# Fitting a minibinder to a VbhA antitoxin domain

The surface this binder covers is mostly helical, with nonpolar side chains bordered by charged residues and loops. It belongs to an antitoxin VbhA domain-containing protein from Paraburkholderia. All structures and binding effects here are model predictions, not experimental findings.

Target sequence: MTNVTMLPKDELAKRHATVTNAIATQRLEGLEMNRETIADLESWARGEIELTTARERALARIEATRLRRLAEGAWPPAADPLAD

Starting minibinder, 69 residues: MKKKMTAKELLKAFRRFIKAMRKLRRELKKVEEEGSENKEDAIEYIKQKMGADLIVFVEQLYKFLRENR

Co-folded model of the target and the binder:
Amino acid sequence: MTNVTMLPKDELAKRHATVTNAIATQRLEGLEMNRETIADLESWARGEIELTTARERALARIEATRLRRLAEGAWPPAADPLAD
Amino acid sequence: MKKKMTAKELLKAFRRFIKAMRKLRRELKKVEEEGSENKEDAIEYIKQKMGADLIVFVEQLYKFLRENR
Repeated sequence: MTNVTMLPKDELAKRHATVTNAIATQRLEGLEMNRETIADLESWARGEIELTTARERALARIEATRLRRLAEGAWPPAADPLAD
Repeated sequence: MKKKMTAKELLKAFRRFIKAMRKLRRELKKVEEEGSENKEDAIEYIKQKMGADLIVFVEQLYKFLRENR
């Protein structure tokens, strides 16, 4: 059986348009996300990764930043439950 | 009961995405007003969360486009 899992050209164009339109929507609100998320969405549009993979990578980046900030002591504002 | 994503459901997804962006923009403003030495790092964290919300919106927009052609 020939497994035709490659995306047809119409599917590739549809994915590309989806990513382009979503990014444009975010930019209309005056916002941008990091470059790694854009790169993963472009990889999904090319059929290189699943969209769930892009989501998992985005969540992993968020968690890595959280852990780094905790390790540096820079992020959690000192919660002072007894200062008042 | 609809299985197919409608234009009305896409509008709802768009509104949720905008609401999430505006919430994160408010968080960004709070970070800037606090004057924290680590505000650049906090800004990057907020941008990462915006990226996750963008992916959710991409998923819904793609579902609409796929199901309506």

The binder has two helices, and the second makes most of the contacts. Each variant is built on and compared with the baseline, the best design so far. Substitutions always refer to the binder.

## Along the two helices

Q: Would p.Phe14Ser + p.Tyr45Phe be a step backward for this binder?

A: No, the prediction is more like standing still, and the starting design remains the baseline. In the first helix, Ser14 gives up a contact with target Thr25. In the second, Phe45 still lies against target Ile62, Thr65 and Arg66, trading Trp75 for Arg69. Neither the ring at 14 nor the hydroxyl at 45 appears essential.

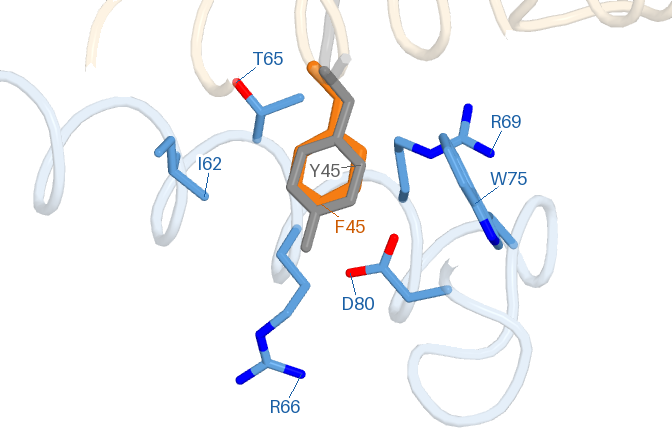
The p.Tyr45Phe site, with the old side chain gray, the new one orange, and target residues including Ile62, Thr65, Arg66 and Arg69 blue. Throughout, dashed lines are the polar contacts of just the one model drawn; a bond that most other predictions lack is treated as absent in the text.

Q: Which direction does predicted affinity move with p.Glu27Lys + p.Val58Leu?

A: Upward, and both substitutions enter the baseline. Leu58, in the second helix, keeps valine's contacts with target Thr18 and Leu51, though not Leu41 and Trp44. Lys27, in the first, brushes target Asp80, Pro81 and Asp84, an acidic loop that plausibly suits lysine better than glutamate. Binder Lys47 also settles against target residues 32 to 34. Either substitution could be responsible.

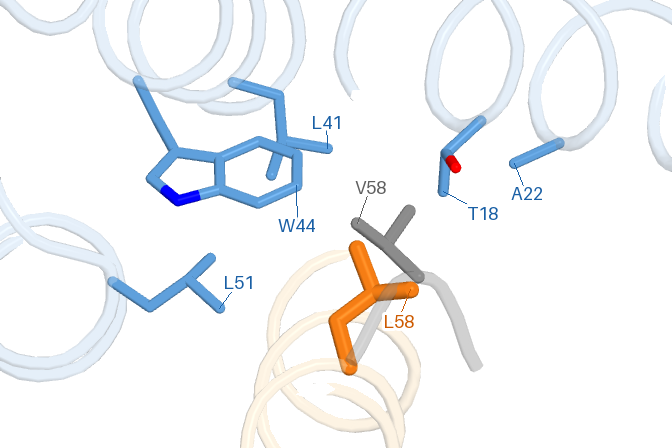
The p.Val58Leu substitution beside target Thr18, Leu41, Trp44 and Leu51.

Q: Is binding lost with p.Ile46Ala + p.Leu58Lys?

A: Yes, predicted binding declines sharply, and the binder can no longer be placed reliably. Putting a charge where Leu58 meets target Thr18 and Leu51 is a likely cost. Shortening binder Ile46, which grazes target Pro81, may contribute too.

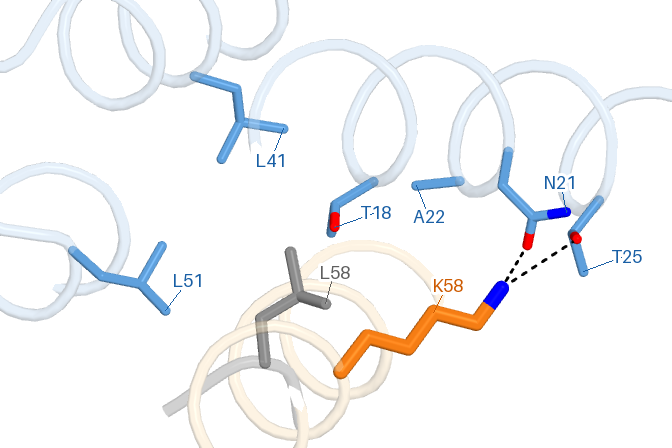
The p.Leu58Lys substitution with target Thr18, Ala22, Leu41 and Leu51.

## The charged borders

Q: Would p.Asp41Phe + p.Lys47Leu set the binder back?

A: Yes, modelled binding worsens. In the second helix, Asp41 forms salt bridges with target Arg68 and Arg69, whereas phenylalanine merely rests against Arg69 and Trp75. Leu47 loses lysine's close fit along target residues 32 to 34, including a backbone hydrogen bond to Asn34. Added hydrophobic surface seems a poor exchange for these polar interactions.

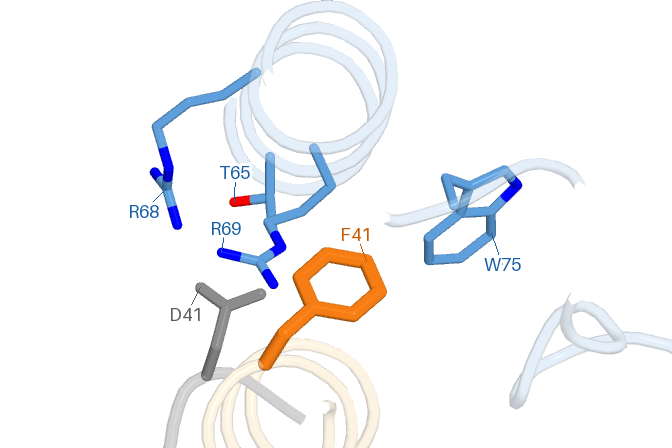
The p.Asp41Phe substitution near target Arg68, Arg69 and Trp75.

Q: Where does predicted affinity go with p.Arg25Tyr + p.Glu44Asp?

A: Downward, so the baseline stands. Tyr25, in the first helix, still touches target Leu31 but cannot reproduce arginine's salt bridge to Glu29. The shorter Asp44 withdraws from the like charge of target Glu36 and finds no steady partner. Any relief from repulsion apparently falls short of the pair's cost.

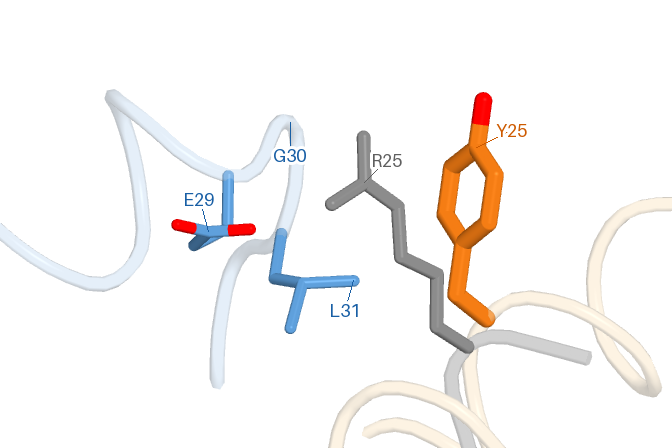
The p.Arg25Tyr substitution beside target Glu29, Gly30 and Leu31.

## The middle of the second helix

Q: Is binding lost with p.Ala42Gln + p.Ala52Pro?

A: No, it is predicted to be preserved, though the baseline does not change. Gln42 swaps a glancing contact with target Arg69 for one with Pro81. Pro52 sits more closely than alanine against target Ala58, Leu59 and Ile62. That packing may be offset by proline's strain on a helix, or by the lost bridge from binder Asp41 to target Arg68.

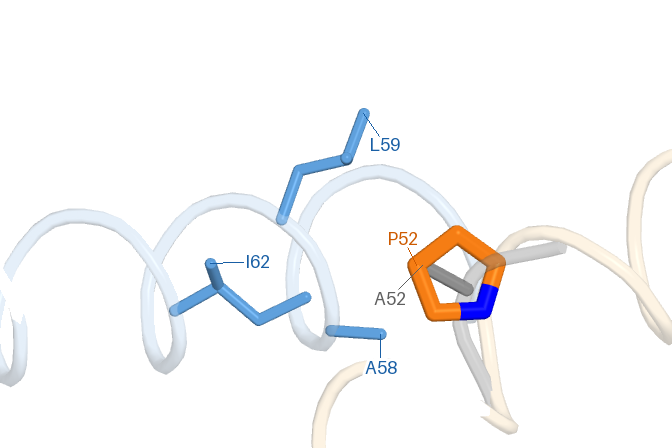
The p.Ala52Pro substitution with target Ala58, Leu59 and Ile62.

Q: Would p.Ile55Thr + p.Leu58Pro be a step backward?

A: Yes, computed binding worsens greatly, with no trustworthy bound arrangement. In the baseline, Ile55 nestles among target Thr37, Leu41, Ala54 and Arg55, while Leu58 covers target Thr18 and Leu51. Threonine is smaller and more polar, and proline removes a helical hydrogen bond, so both could disrupt this patch.

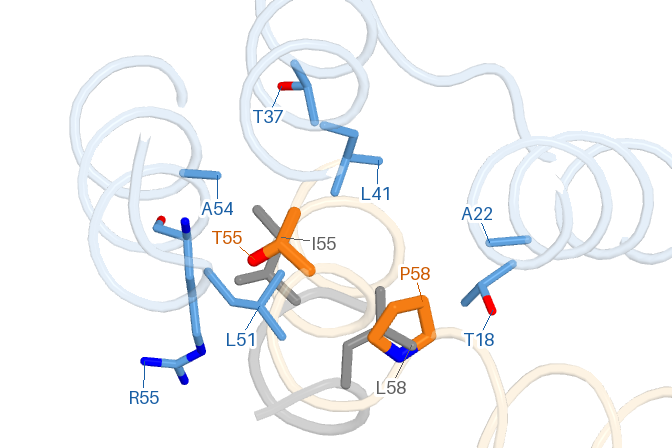
The p.Ile55Thr + p.Leu58Pro pair with target Thr18, Thr37, Leu41, Leu51, Ala54 and Arg55.

## The helix ends

Q: Which way does predicted affinity move with p.Leu24Gln + p.Leu65Met?

A: Nowhere; it stays put, as does the baseline. Gln24 loses a faint contact with target Pro81, and Met65, late in the second helix, skims target Lys14 just as leucine does. A new salt bridge from binder Lys49 to target Asp84 brings no evident net gain.

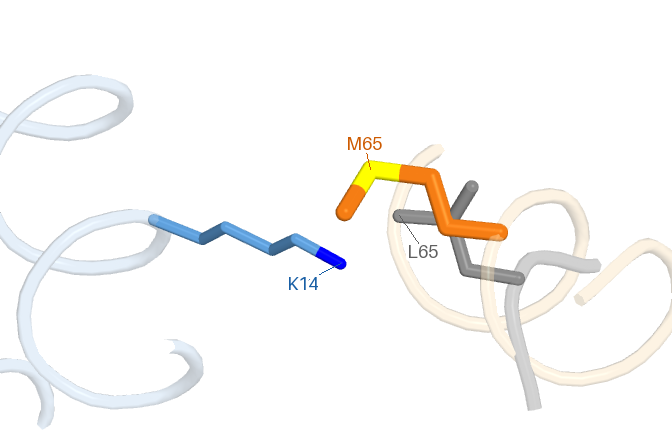
The p.Leu65Met substitution near target Lys14.

Q: Does the binder lose its hold with p.Glu34Arg + p.Arg69Ala?

A: No, modelled binding is preserved, and the pair is not carried forward. Binder position 34 lies late in the first helix, and 69 ends the chain. Neither has a lasting target contact before or after, which probably explains the indifference.

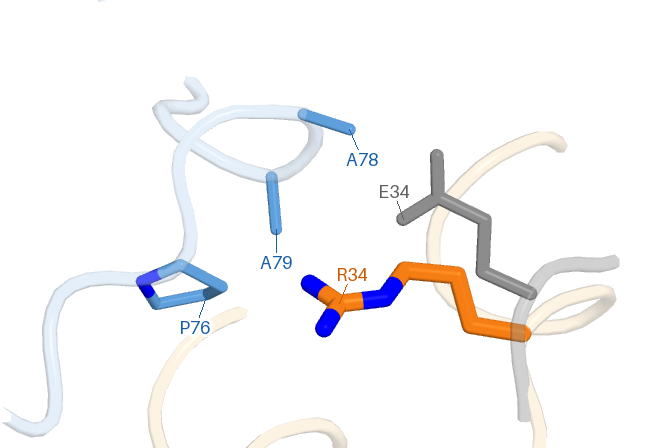
The p.Glu34Arg substitution with target Pro76, Ala78 and Ala79.

## The second helix's contact face and its neighbours

Q: Would p.Asp41Glu + p.Gln48Glu be a setback?

A: Yes, predicted binding worsens. Glu41 retains the bridges to target Arg68 and Arg69. Glu48 trades a hydrogen bond to target Thr65 for one to Asn34 and a salt bridge to Arg61. These contacts look favorable and do not readily explain the decline, although binder Lys47 does lose packing against target Met33 and Asn34.

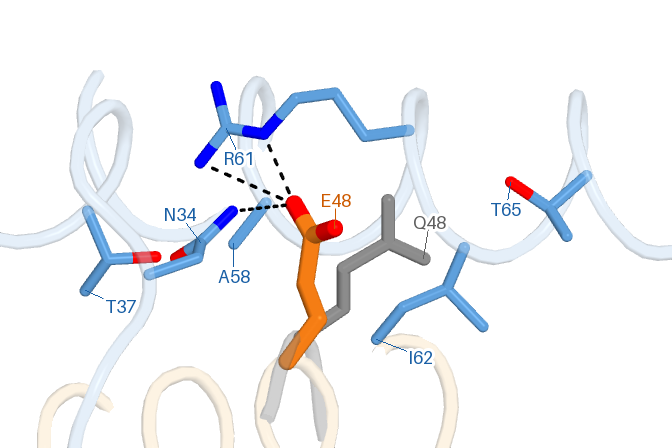
The p.Gln48Glu substitution among target Asn34, Arg61, Ile62 and Thr65.

Q: Which direction does computed affinity take with p.Gly51Leu + p.Ala52Ile?

A: Steeply downward. The small originals only graze the target, whereas Leu51 presses on target Met33 and Asn34, and Ile52 on target Ala58 and Leu59. Farther away, binder Arg25 loses target Leu31, and binder Asp41 its bridge to target Arg68. The extra bulk may keep the helix from seating properly.

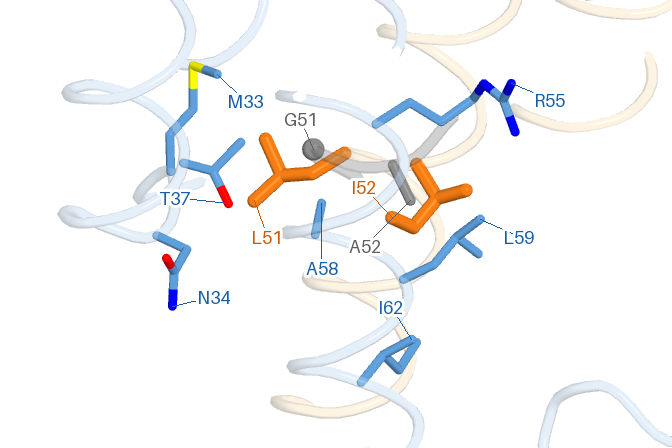
The p.Gly51Leu + p.Ala52Ile pair with target Met33, Asn34, Ala58 and Leu59.

Q: Is binding lost with p.Leu28Thr + p.Ile55Asn?

A: Yes, it is expected to decline severely, and no dependable complex emerges. Asparagine puts a polar amide where isoleucine meets target Leu41 and Ala54, probably a poor place to shed water. Binder Leu28 only skims target Gly30 and Leu31, but threonine there could also unsettle the first helix.

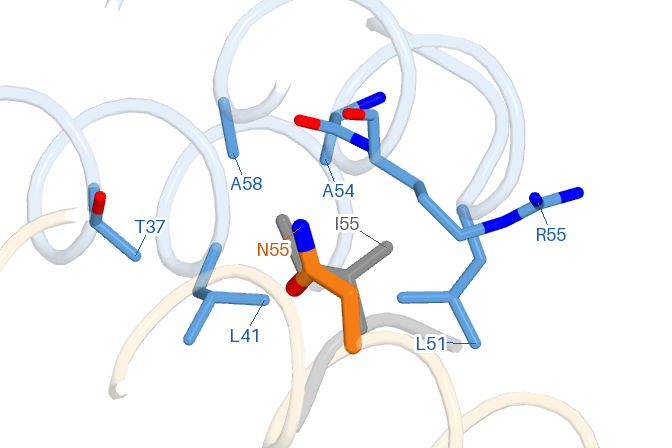
The p.Ile55Asn substitution with target Thr37, Leu41, Ala54 and Arg55.

Q: Would p.Arg25Tyr + p.Glu59Ile be a step backward?

A: No, predicted binding roughly stands still, and the baseline is kept. Tyr25 again forfeits the bridge to target Glu29. Ile59 replaces glutamate's hydrogen bond to target Thr52 and bridge to Arg55 with packing against both, and still touches Leu51. Either Ile59 compensates for Tyr25, or Tyr25 costs little and Asp44 explains the earlier decline.

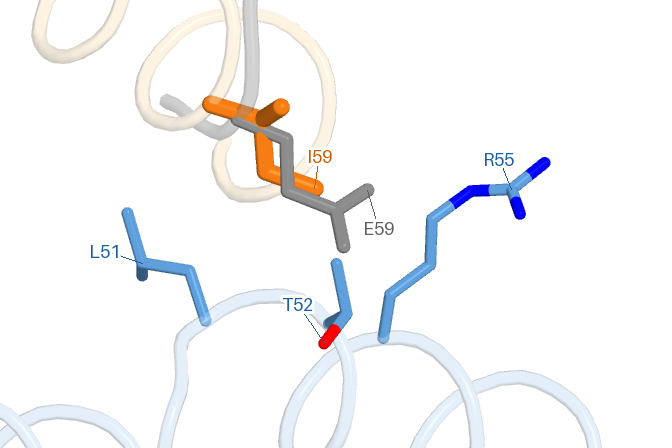
The p.Glu59Ile substitution beside target Leu51, Thr52 and Arg55.

## The target's C-terminal loop and helical face

Q: Where does modelled affinity go with p.Lys27Gln + p.Gly51Ile?

A: Far downward. Gln27 touches target Leu82 but removes a positive charge near Asp80 and Asp84. Ile51 puts a branched side chain against target Met33 and Thr37, where glycine has none. As with Leu51, the contact with target Leu31 from binder Arg25 disappears, as does binder Asp41's bridge to target Arg68, suggesting crowding at 51 as a shared cause.

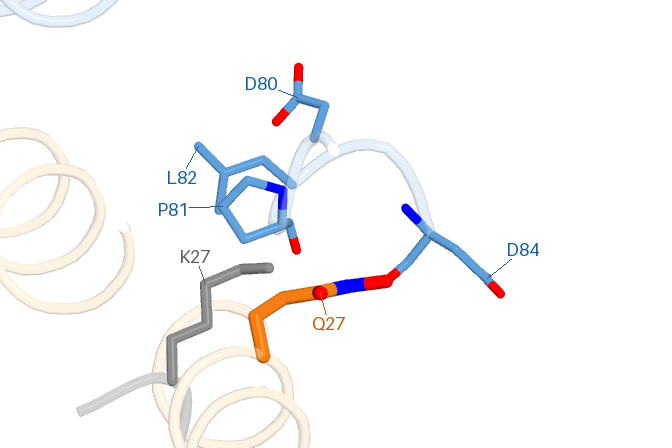
The p.Lys27Gln substitution near target Asp80, Pro81, Leu82 and Asp84.

Q: Is binding lost with p.Ile46Val + p.Glu59Asp?

A: Yes, predicted binding declines steeply. Val46 meets target Leu82 instead of brushing Pro81. Asp59 keeps target Leu51 and the Arg55 salt bridge, but loses the Thr52 hydrogen bond and the packing along Arg55. Shorter reach may matter, though these modest changes hardly explain so large a drop.

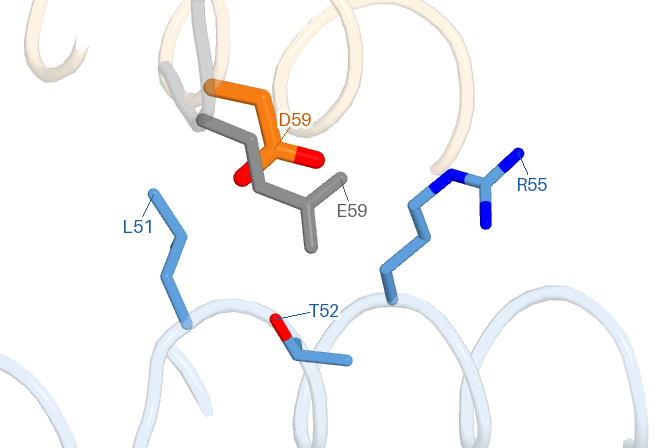
The p.Glu59Asp substitution beside target Leu51, Thr52 and Arg55.

Q: Would p.Ala42Asp + p.Tyr45Gln be a step backward?

A: No, it is a predicted step forward, and both join the baseline. Where alanine hardly reaches target Arg69, Asp42 forms a salt bridge and also contacts Pro81. Gln45 gives up tyrosine's contacts with target Ile62, Arg66 and Leu82, keeps Thr65, Arg69 and Pro81, and adds a hydrogen bond to Arg69. Together they plausibly give that arginine a better polar environment.

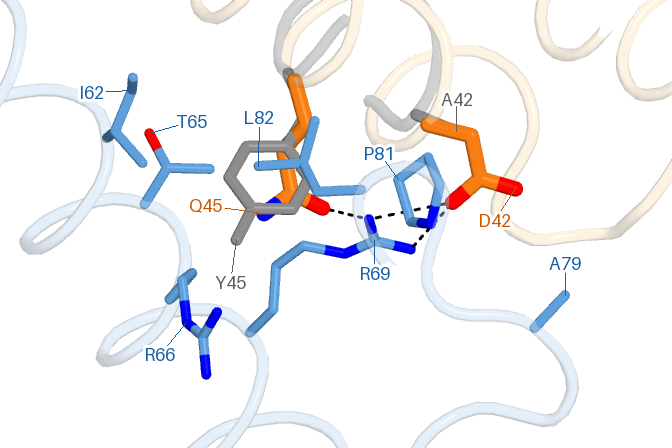
The p.Ala42Asp + p.Tyr45Gln pair with target Ile62, Thr65, Arg69 and Pro81.

Q: Which direction does predicted affinity move with p.Met21Ser + p.Ile55Gln?

A: Sharply downward, so the baseline stands. Ser21, in the first helix, touches target Glu29 in place of methionine's contact with Leu31. Gln55 stays against target Leu41, Ala54 and Arg55 but loses Thr37, while binder Lys47 loses its backbone bond to target Asn34. Weaker hydrophobic packing at either substituted site could be the cause.

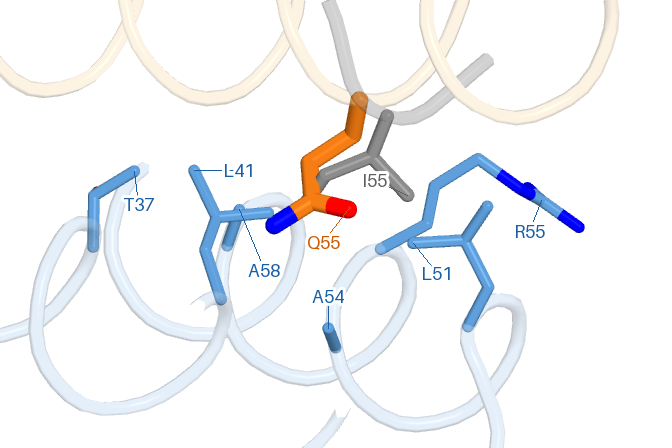
The p.Ile55Gln substitution among target Thr37, Leu41, Ala54 and Arg55.

## What this surface asks of a binder

The best design carries p.Glu27Lys + p.Ala42Asp + p.Tyr45Gln + p.Val58Leu. Its predicted binding is far better than the starting design's, and its interface is modelled with confidence.

Final sequence: MKKKMTAKELLKAFRRFIKAMRKLRRKLKKVEEEGSENKEDDIEQIKQKMGADLIVFLEQLYKFLRENR

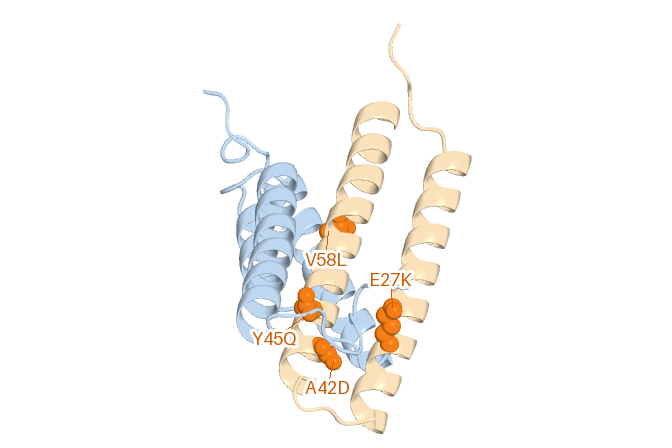
The final complex, with the target pale blue, the binder pale orange, and side chains that differ from the start as orange spheres.

The predictions favor a nonpolar center on the second helix: isoleucine at 55 against target Leu41 and Ala54, and leucine at 58 against target Leu51. Binder Met50, Leu54 and Tyr62 extend that surface but are untested. Glycine at 51 appears to allow a close approach, and 59 accepts glutamate or isoleucine, both of which lie along target Arg55.

Around this center, they favor complementary polar groups. Binder Asp41, Asp42 and Gln45 gather around target Arg69, Lys47 and Gln48 meet target Asn34, and Lys27 sits by the target's acidic C-terminal loop.

The predictions argue against polar residues at binder position 55, lysine or proline at 58, bulk at 51, and hydrophobic replacements at 41 and 47 together. Variants that shorten Ile46 or put aspartate at 59 also fare badly. Because every substitution comes with a partner, each preference for a single position remains an inference.